Q: A phenylalanine in a proline-rich stretch near the C-terminus is the most distinctive residue of this site. The target is a 2'-5' RNA ligase family protein, and the design is an 89-residue minibinder.

Target: MYLVHTHLELPSGEELPQNIRALVRSAIVSRDLVEHVAVHPTPPSHLTLGFYLLTESLDEAEERAVRVCHRLLCDVPQLATARLTGAGVPLMPLAFAPHRVD

Starting binder: SKIKNKTFKDKDGNIIKATLTEEDGDYELKLVFPNGSVMTLPMMKDPKKVIMVKIYNGKTYEQIFEKKGDKIFLKLKKNNDEIIYELVQ

This is the structural model for those sequences.
């Protein structure tokens, strides 16, 4: 199972609703083929979605995450003005003291 | 809003501190690495295996969270190198 993040930003002067977790979760449908969506608001205007996906490849997982994210922008009125600003997972900080990671 | 503190250890005794928080059915795992760096992961409840691939400076990193029976592992793979951390109490 793959984890893919997408990052959303609302326009200046707009804020995320307090119930954004519920709104996003209720908007996920079975045809999205998403095992779980984690919703991480960074108020007032930033939203990170973590998509958990059963796919055969990373490329398929990334494509599906972006496609579902764009559908949410269309189907969740509170996100209609949001912009997808990026996709990707954070890198775990590597402490390979004897094996330096440059 | 529950908080659980855990530790991952490798075979050499290197420690990653882990804080698991829960809010409204969302789980968040905060990891503090030996060099002081912090990583925060949105988590589903009780995942079996999660693969996170990152390409950084032309190198591919597979970052794997895996539950095997009662044991939980965090694995970092860079090309042919692998570090395995096991969750300890």
């Amino acid at each position: 199972m793959y984890l893919v993040h997408t990052h959303l930003e609302l326009p200046s002067g707009e804020e995320l609703p307090q119930n954004i977790r519920a709104l996003v979760r209720s908007a996920i449908v079975s045809r999205d083929l998403v095992e779980h969506v984690a919703v991480h608001p960074t108020p007032p205007s930033h939203l990170t979605l973590g998509f958990y996906l059963l796919t055969e490849s990373l490329d398929e997982a990334e494509e599906r995450a972006v496609r579902v994210c764009h559908r949410l922008l269309c189907d969740v009125p509170q996100l209609a003005t949001a912009r997808l600003t990026g996709a990707g997972v954070p890198l775990m900080p590597l402490a390979f003291a004897p094996h330096r990671v440059d | 809003s529950k908080i659980k503190n855990k530790t991952f250890k490798d075979k050499d005794g290197n420690i990653i501190k882990a804080t698991l928080t829960e809010e409204d059915g969302d789980y968040e795992l905060k990891l503090v690495f030996p060099n002081g760096s912090v990583m925060t992961l949105p988590m589903m409840k009780d995942p079996k295996k999660v693969i996170m691939v990152k390409i950084y400076n032309g190198k591919t990193y597979e970052q794997i969270f895996e539950k095997k029976g009662d044991k939980i592992f965090l694995k970092l793979k860079k090309n042919n190198d692998e570090i395995i951390y096991e969750l300890v109490q």

What kind of evidence is there?

A: Structures and outcomes alike are computed, with no measured affinities behind them. Each trial is compared with the baseline, the best design so far.

Q: What does P42D do in the binder's fourth strand?

A: It is predicted to leave binding about the same. Neither version has a reliable placement on the target, so there are no contacts to interpret. The start remains the baseline.

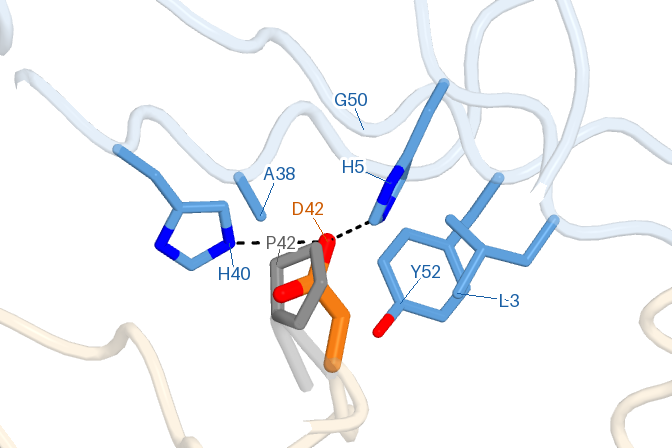
P42D near target His5, His40 and Tyr52, with the old side chain gray, the new one orange and target residues blue. These views use one predicted model apiece and draw its polar contacts as dashes; a bond that most other predictions lack is treated as absent in the text.

Q: And V53A, in the fifth strand?

A: This mutation is predicted to strengthen binding and enters the baseline. The binder now takes a defined position, with its Ala53 against target Leu58. The smaller side chain may allow an approach that branched valine obstructs.

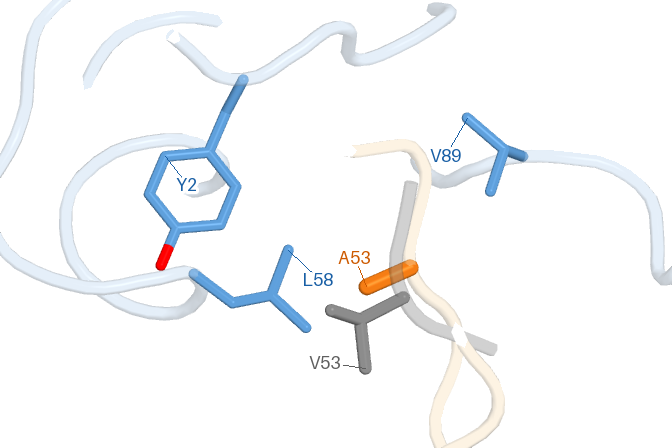
V53A with target Tyr2, Leu58 and Val89.

Q: How does P42D fare on that background?

A: Predicted binding hardly changes, so proline stays. Binder Pro42 rests on target His5, Ala38 and His40. Aspartate lies against target Leu3 and His40, hydrogen-bonds to both histidines and keeps the backbone bond to Tyr52. The binder also shifts, gaining contact with target Ala95 but losing packing on Pro90 and Met92, which may offset the new bonds.

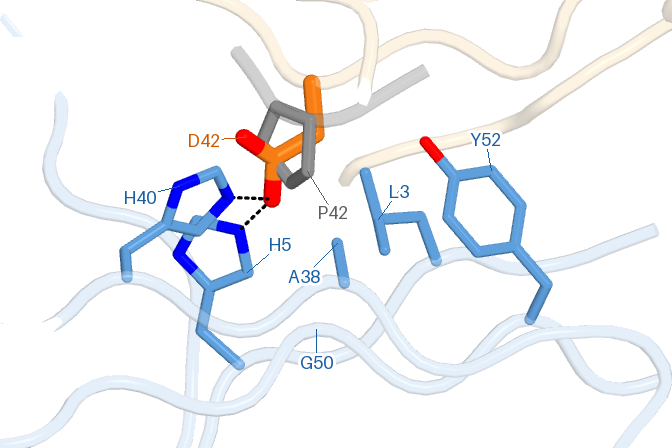
P42D with target Leu3, His5, Ala38, His40 and Tyr52.

Q: What about M39Q+Y56F+L76M, in strands four, five and seven?

A: The set is predicted to be roughly neutral and is dropped. Binder Gln39 replaces packing on target Pro90 with a hydrogen bond to its backbone. The ring at binder position 56 moves from target Leu91 to Pro93, and position 76 trades target Met92 for Ala95. The shifted binder also gains a bond to target Leu94 and leaves Leu58. Individual effects cannot be separated.

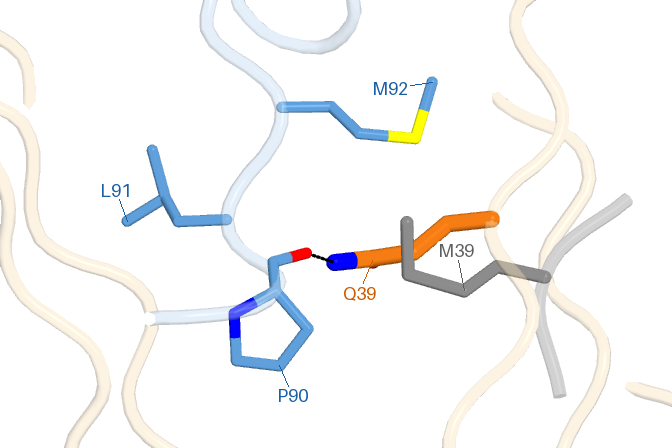
M39Q with target Pro90, Leu91 and Met92.

Q: What happens with M44P, in the loop after strand four?

A: It is predicted to weaken binding, and the baseline stands. Binder Met44 lies against target Met1, His36 and Tyr52, with a backbone hydrogen bond to that tyrosine. With proline, no dependable complex emerges, perhaps because this sequence cannot accommodate a stiffer loop.

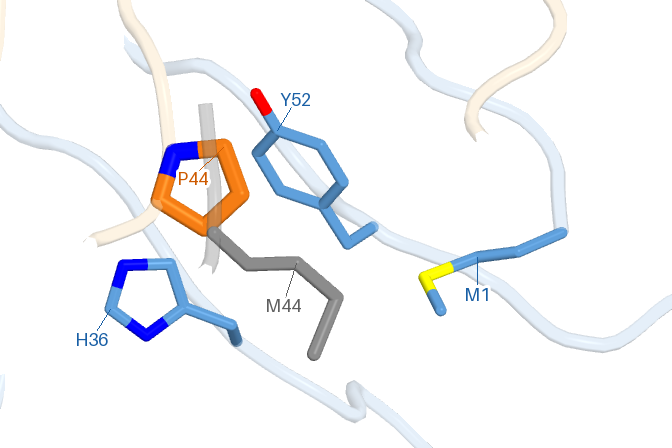
M44P with target Met1, His36 and Tyr52.

Q: And E28S+N35H+M43Y, in strand three, a loop and strand four?

A: Together they are predicted to weaken binding, so none is kept. In the baseline, binder Glu28 hydrogen-bonds to target His40, while binder Asn35 and Met43 only graze target Phe96 and Tyr52, respectively. The variant has no trustworthy placement. Serine may be too short to reach the histidine, but any of the three could be responsible.

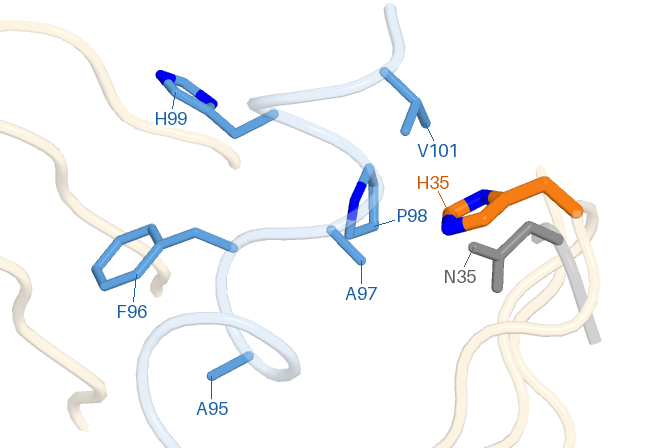
N35H with target Ala95, Phe96, Ala97 and His99.

Q: What comes of P42D+M44P+Y56F?

A: The combination is predicted to strengthen binding and becomes the baseline. Binder Asp42 gains a salt bridge to target Arg25 and leaves His5. Binder Pro44 retains packing on target His36 and Tyr52 but loses Met1 and the backbone bond. Binder Phe56 has no steady partner, whereas tyrosine touched target Leu91. As the binder shifts, its Ile83 reaches target Phe96 and its Lys54 loses a bond to target Val89.

Since P42D alone is neutral and M44P alone unfavorable, the mutations appear to depend on one another.

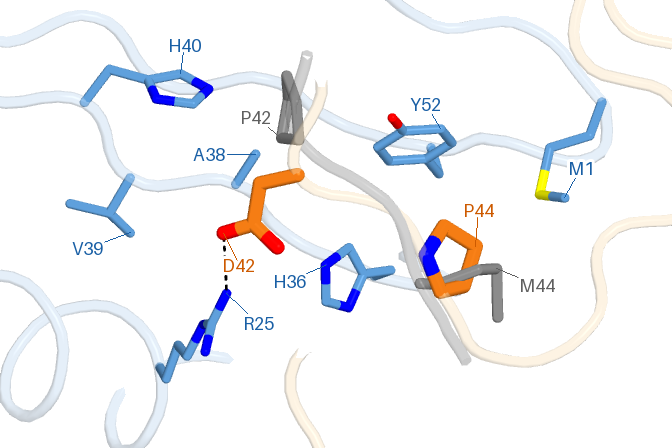
P42D+M44P with target Arg25, His36, His40 and Tyr52.

Q: How about P34V, in the loop after strand three?

A: Valine is predicted to weaken binding, so proline remains. Binder Pro34 has no lasting contact here, and valine merely brushes target Leu94. Elsewhere, packing on target Pro90 is lost, while a salt bridge to Arg21 and packing on Tyr52 appear. These contacts do not clearly explain the decline; proline may help shape the loop.

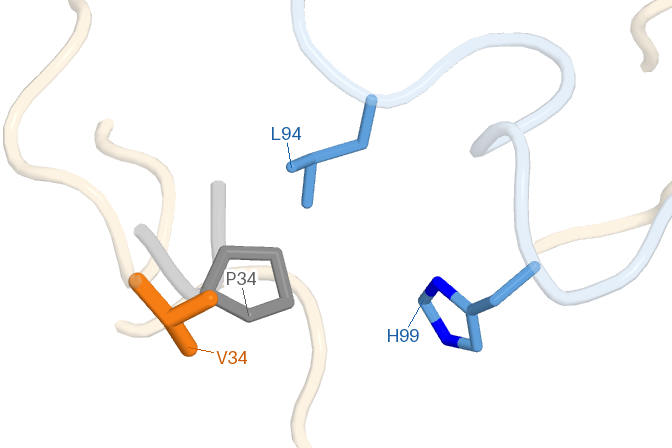
P34V with target Leu94 and His99.

Q: What does L76M do by itself?

A: It is predicted to strengthen binding and is carried forward. Like leucine, binder Met76 sits against target Ala95 and Phe96, but it leaves Met92. Binder Asn35 gains a hydrogen bond to the target backbone at Leu94, and binder Lys54 does so at Val89 and Leu91, although contacts with target Pro90 and Leu58 are lost. Flexible, unbranched methionine may let this stretch settle more comfortably.

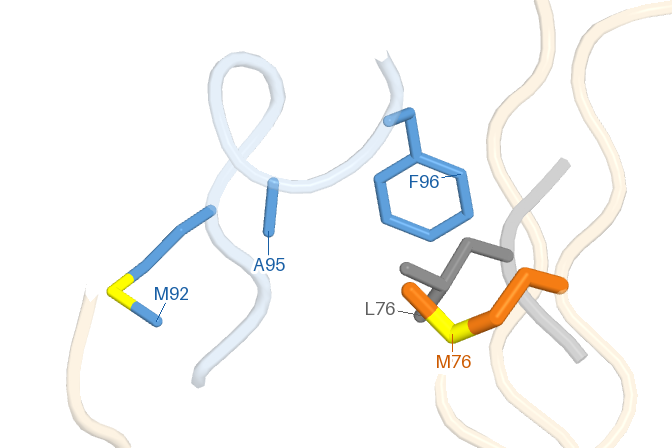
L76M with target Met92, Ala95 and Phe96.

Q: And the reversal D42P?

A: That is predicted to weaken binding greatly, so aspartate stays. Binder Asp42 touches target His40 and makes a backbone bond to Tyr52; with proline, the binder has no convincing placement. Both variants with prolines at binder positions 42 and 44 behave this way, suggesting that the pair overconstrains the backbone.

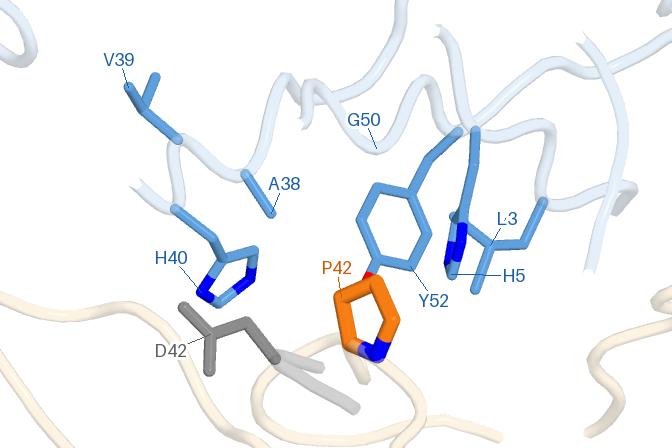
D42P with target Ala38, His40 and Tyr52.

Q: What about M39Q alone?

A: Glutamine is predicted to strengthen binding and joins the baseline. It keeps methionine's packing on target Met92, and its amide adds a hydrogen bond to the backbone of target Pro90. Nearby, binder Pro34 engages target His99 and binder Asn35 bonds to the backbone of target Ala97, while binder Asp42 loses packing on target His40. Satisfying exposed backbone groups plausibly helps, though the earlier neutral set containing M39Q suggests that background matters.

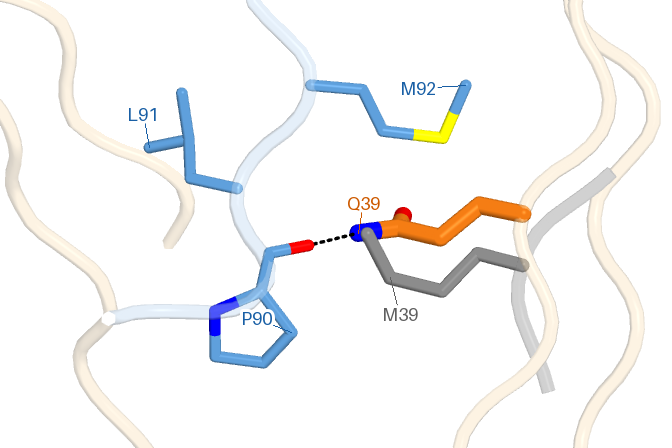
M39Q beside target Pro90, Leu91 and Met92.

Q: What follows from F8L, in the first strand?

A: Binding is predicted to stay much the same, and the baseline holds. Neither side chain makes steady contact with the target.

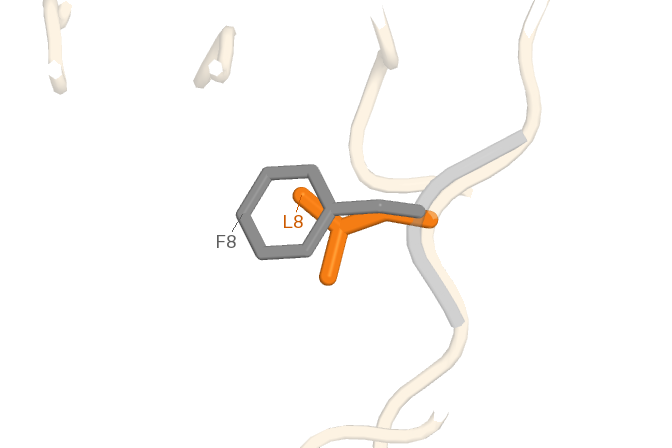
F8L, with no target residue close enough to draw.

Q: And N79D, in the loop after strand seven?

A: No real change in binding is predicted, so asparagine stays. Neither residue engages the target consistently, leaving the added charge without an evident partner.

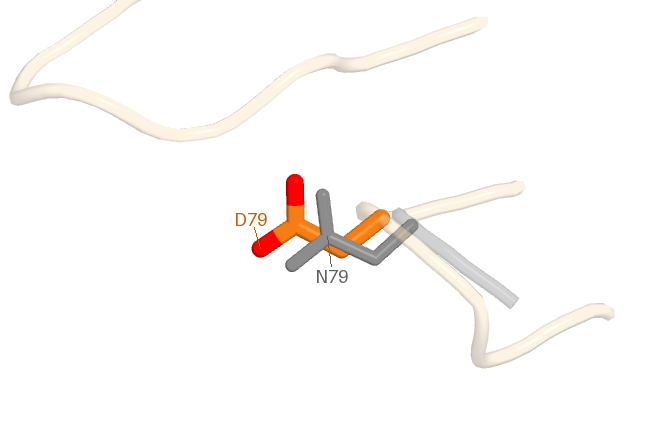
N79D, with no target residue within drawing range.

Q: How does G25D fare, in the loop before strand three?

A: Predicted binding is about level, and glycine is retained. Glycine has no stable contact, whereas aspartate forms a salt bridge with target Arg25. However, neighboring binder Asp26 loses its bridge to target Arg21 and picks up His36, so the exchanges may cancel.

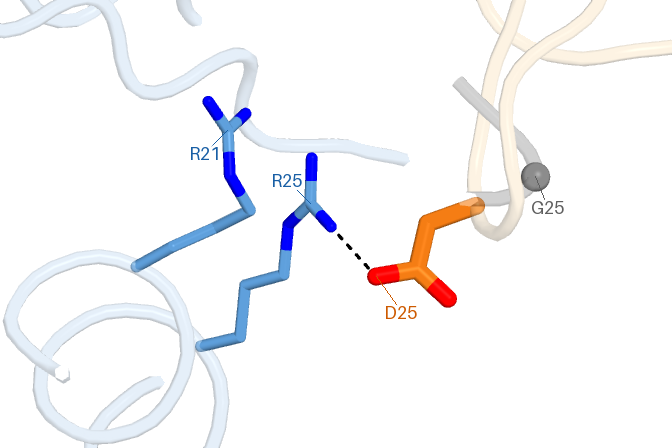
G25D with target Arg21 and Arg25.

Q: What does S37L do in strand four?

A: It is predicted to make little difference to binding and is not adopted. Binder Ser37 touches target Ala95 and hydrogen-bonds to the Leu94 backbone. Leucine gives up that bond for broader packing on target Met92, Leu94 and Ala95, and the adjacent binder loop loses bonds to target Ala97 and His99. The extra nonpolar contact seems only to compensate.

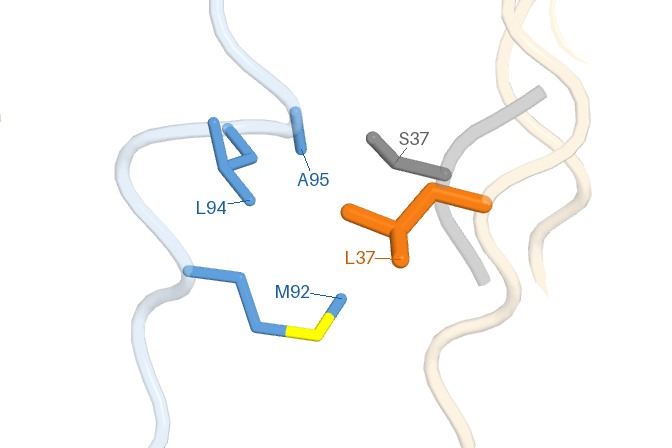
S37L with target Met92, Leu94 and Ala95.

Q: And E62L, in strand six?

A: This mutation is predicted to weaken binding, so glutamate stays. Either residue only skims target Leu91 and Phe96. Binder Lys78 loses its packing on target Phe96, while binder Lys54 gains target Pro93. Glutamate might help position these lysines, but its own target contacts do not explain the result.

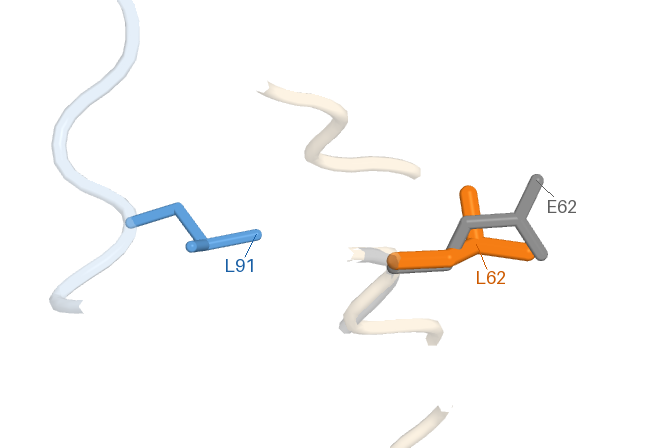
E62L with target Leu91.

Q: Which design is best overall?

A: The one carrying M39Q+P42D+M44P+V53A+Y56F+L76M, which has a confidently modelled interface and is predicted to bind far more strongly than the start.

Final binder: SKIKNKTFKDKDGNIIKATLTEEDGDYELKLVFPNGSVQTLDMPKDPKKVIMAKIFNGKTYEQIFEKKGDKIFLKMKKNNDEIIYELVQ

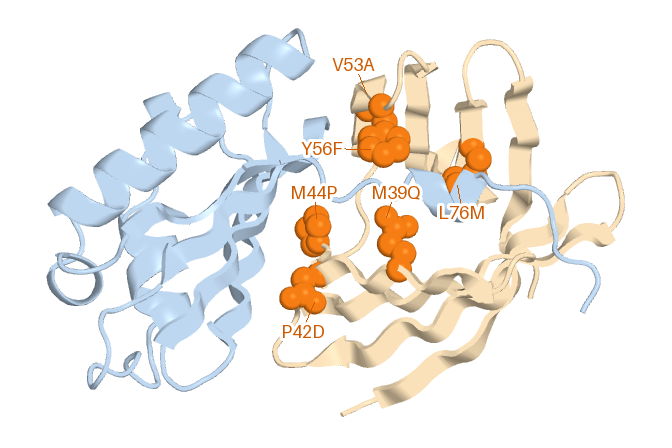
The final complex, with the target pale blue, the binder pale orange and side chains that differ from the start as orange spheres.

Q: What does this target want from a binder?

A: The predictions favor strand pairing at the target's N-terminus, where binder Lys49 and Ile51 bond backbone to backbone with target Met1, and Ile51 also with Leu3. A small residue suits nearby binder position 53.

Along target Val89 to His99, they favor nonpolar packing together with hydrogen bonds to the backbone. Binder Tyr61, Met76 and Lys78 surround target Phe96, and binder Phe33, Leu41, Met52 and Phe56 cover its neighbors. Binder Asn35, Ser37, Gln39 and Lys54 supply the polar side chains, with proline preferred at 34.

Against target His36, His40 and Tyr52, they favor binder Asp42 with Pro44, while acidic binder Asp26 meets target Arg21 and Arg25.

In the binder, they disfavor prolines at both 42 and 44, valine at 34 and leucine at 62. An added salt bridge or larger hydrophobic side chain brings no predicted gain at 25 or 37, where it displaces existing bonds.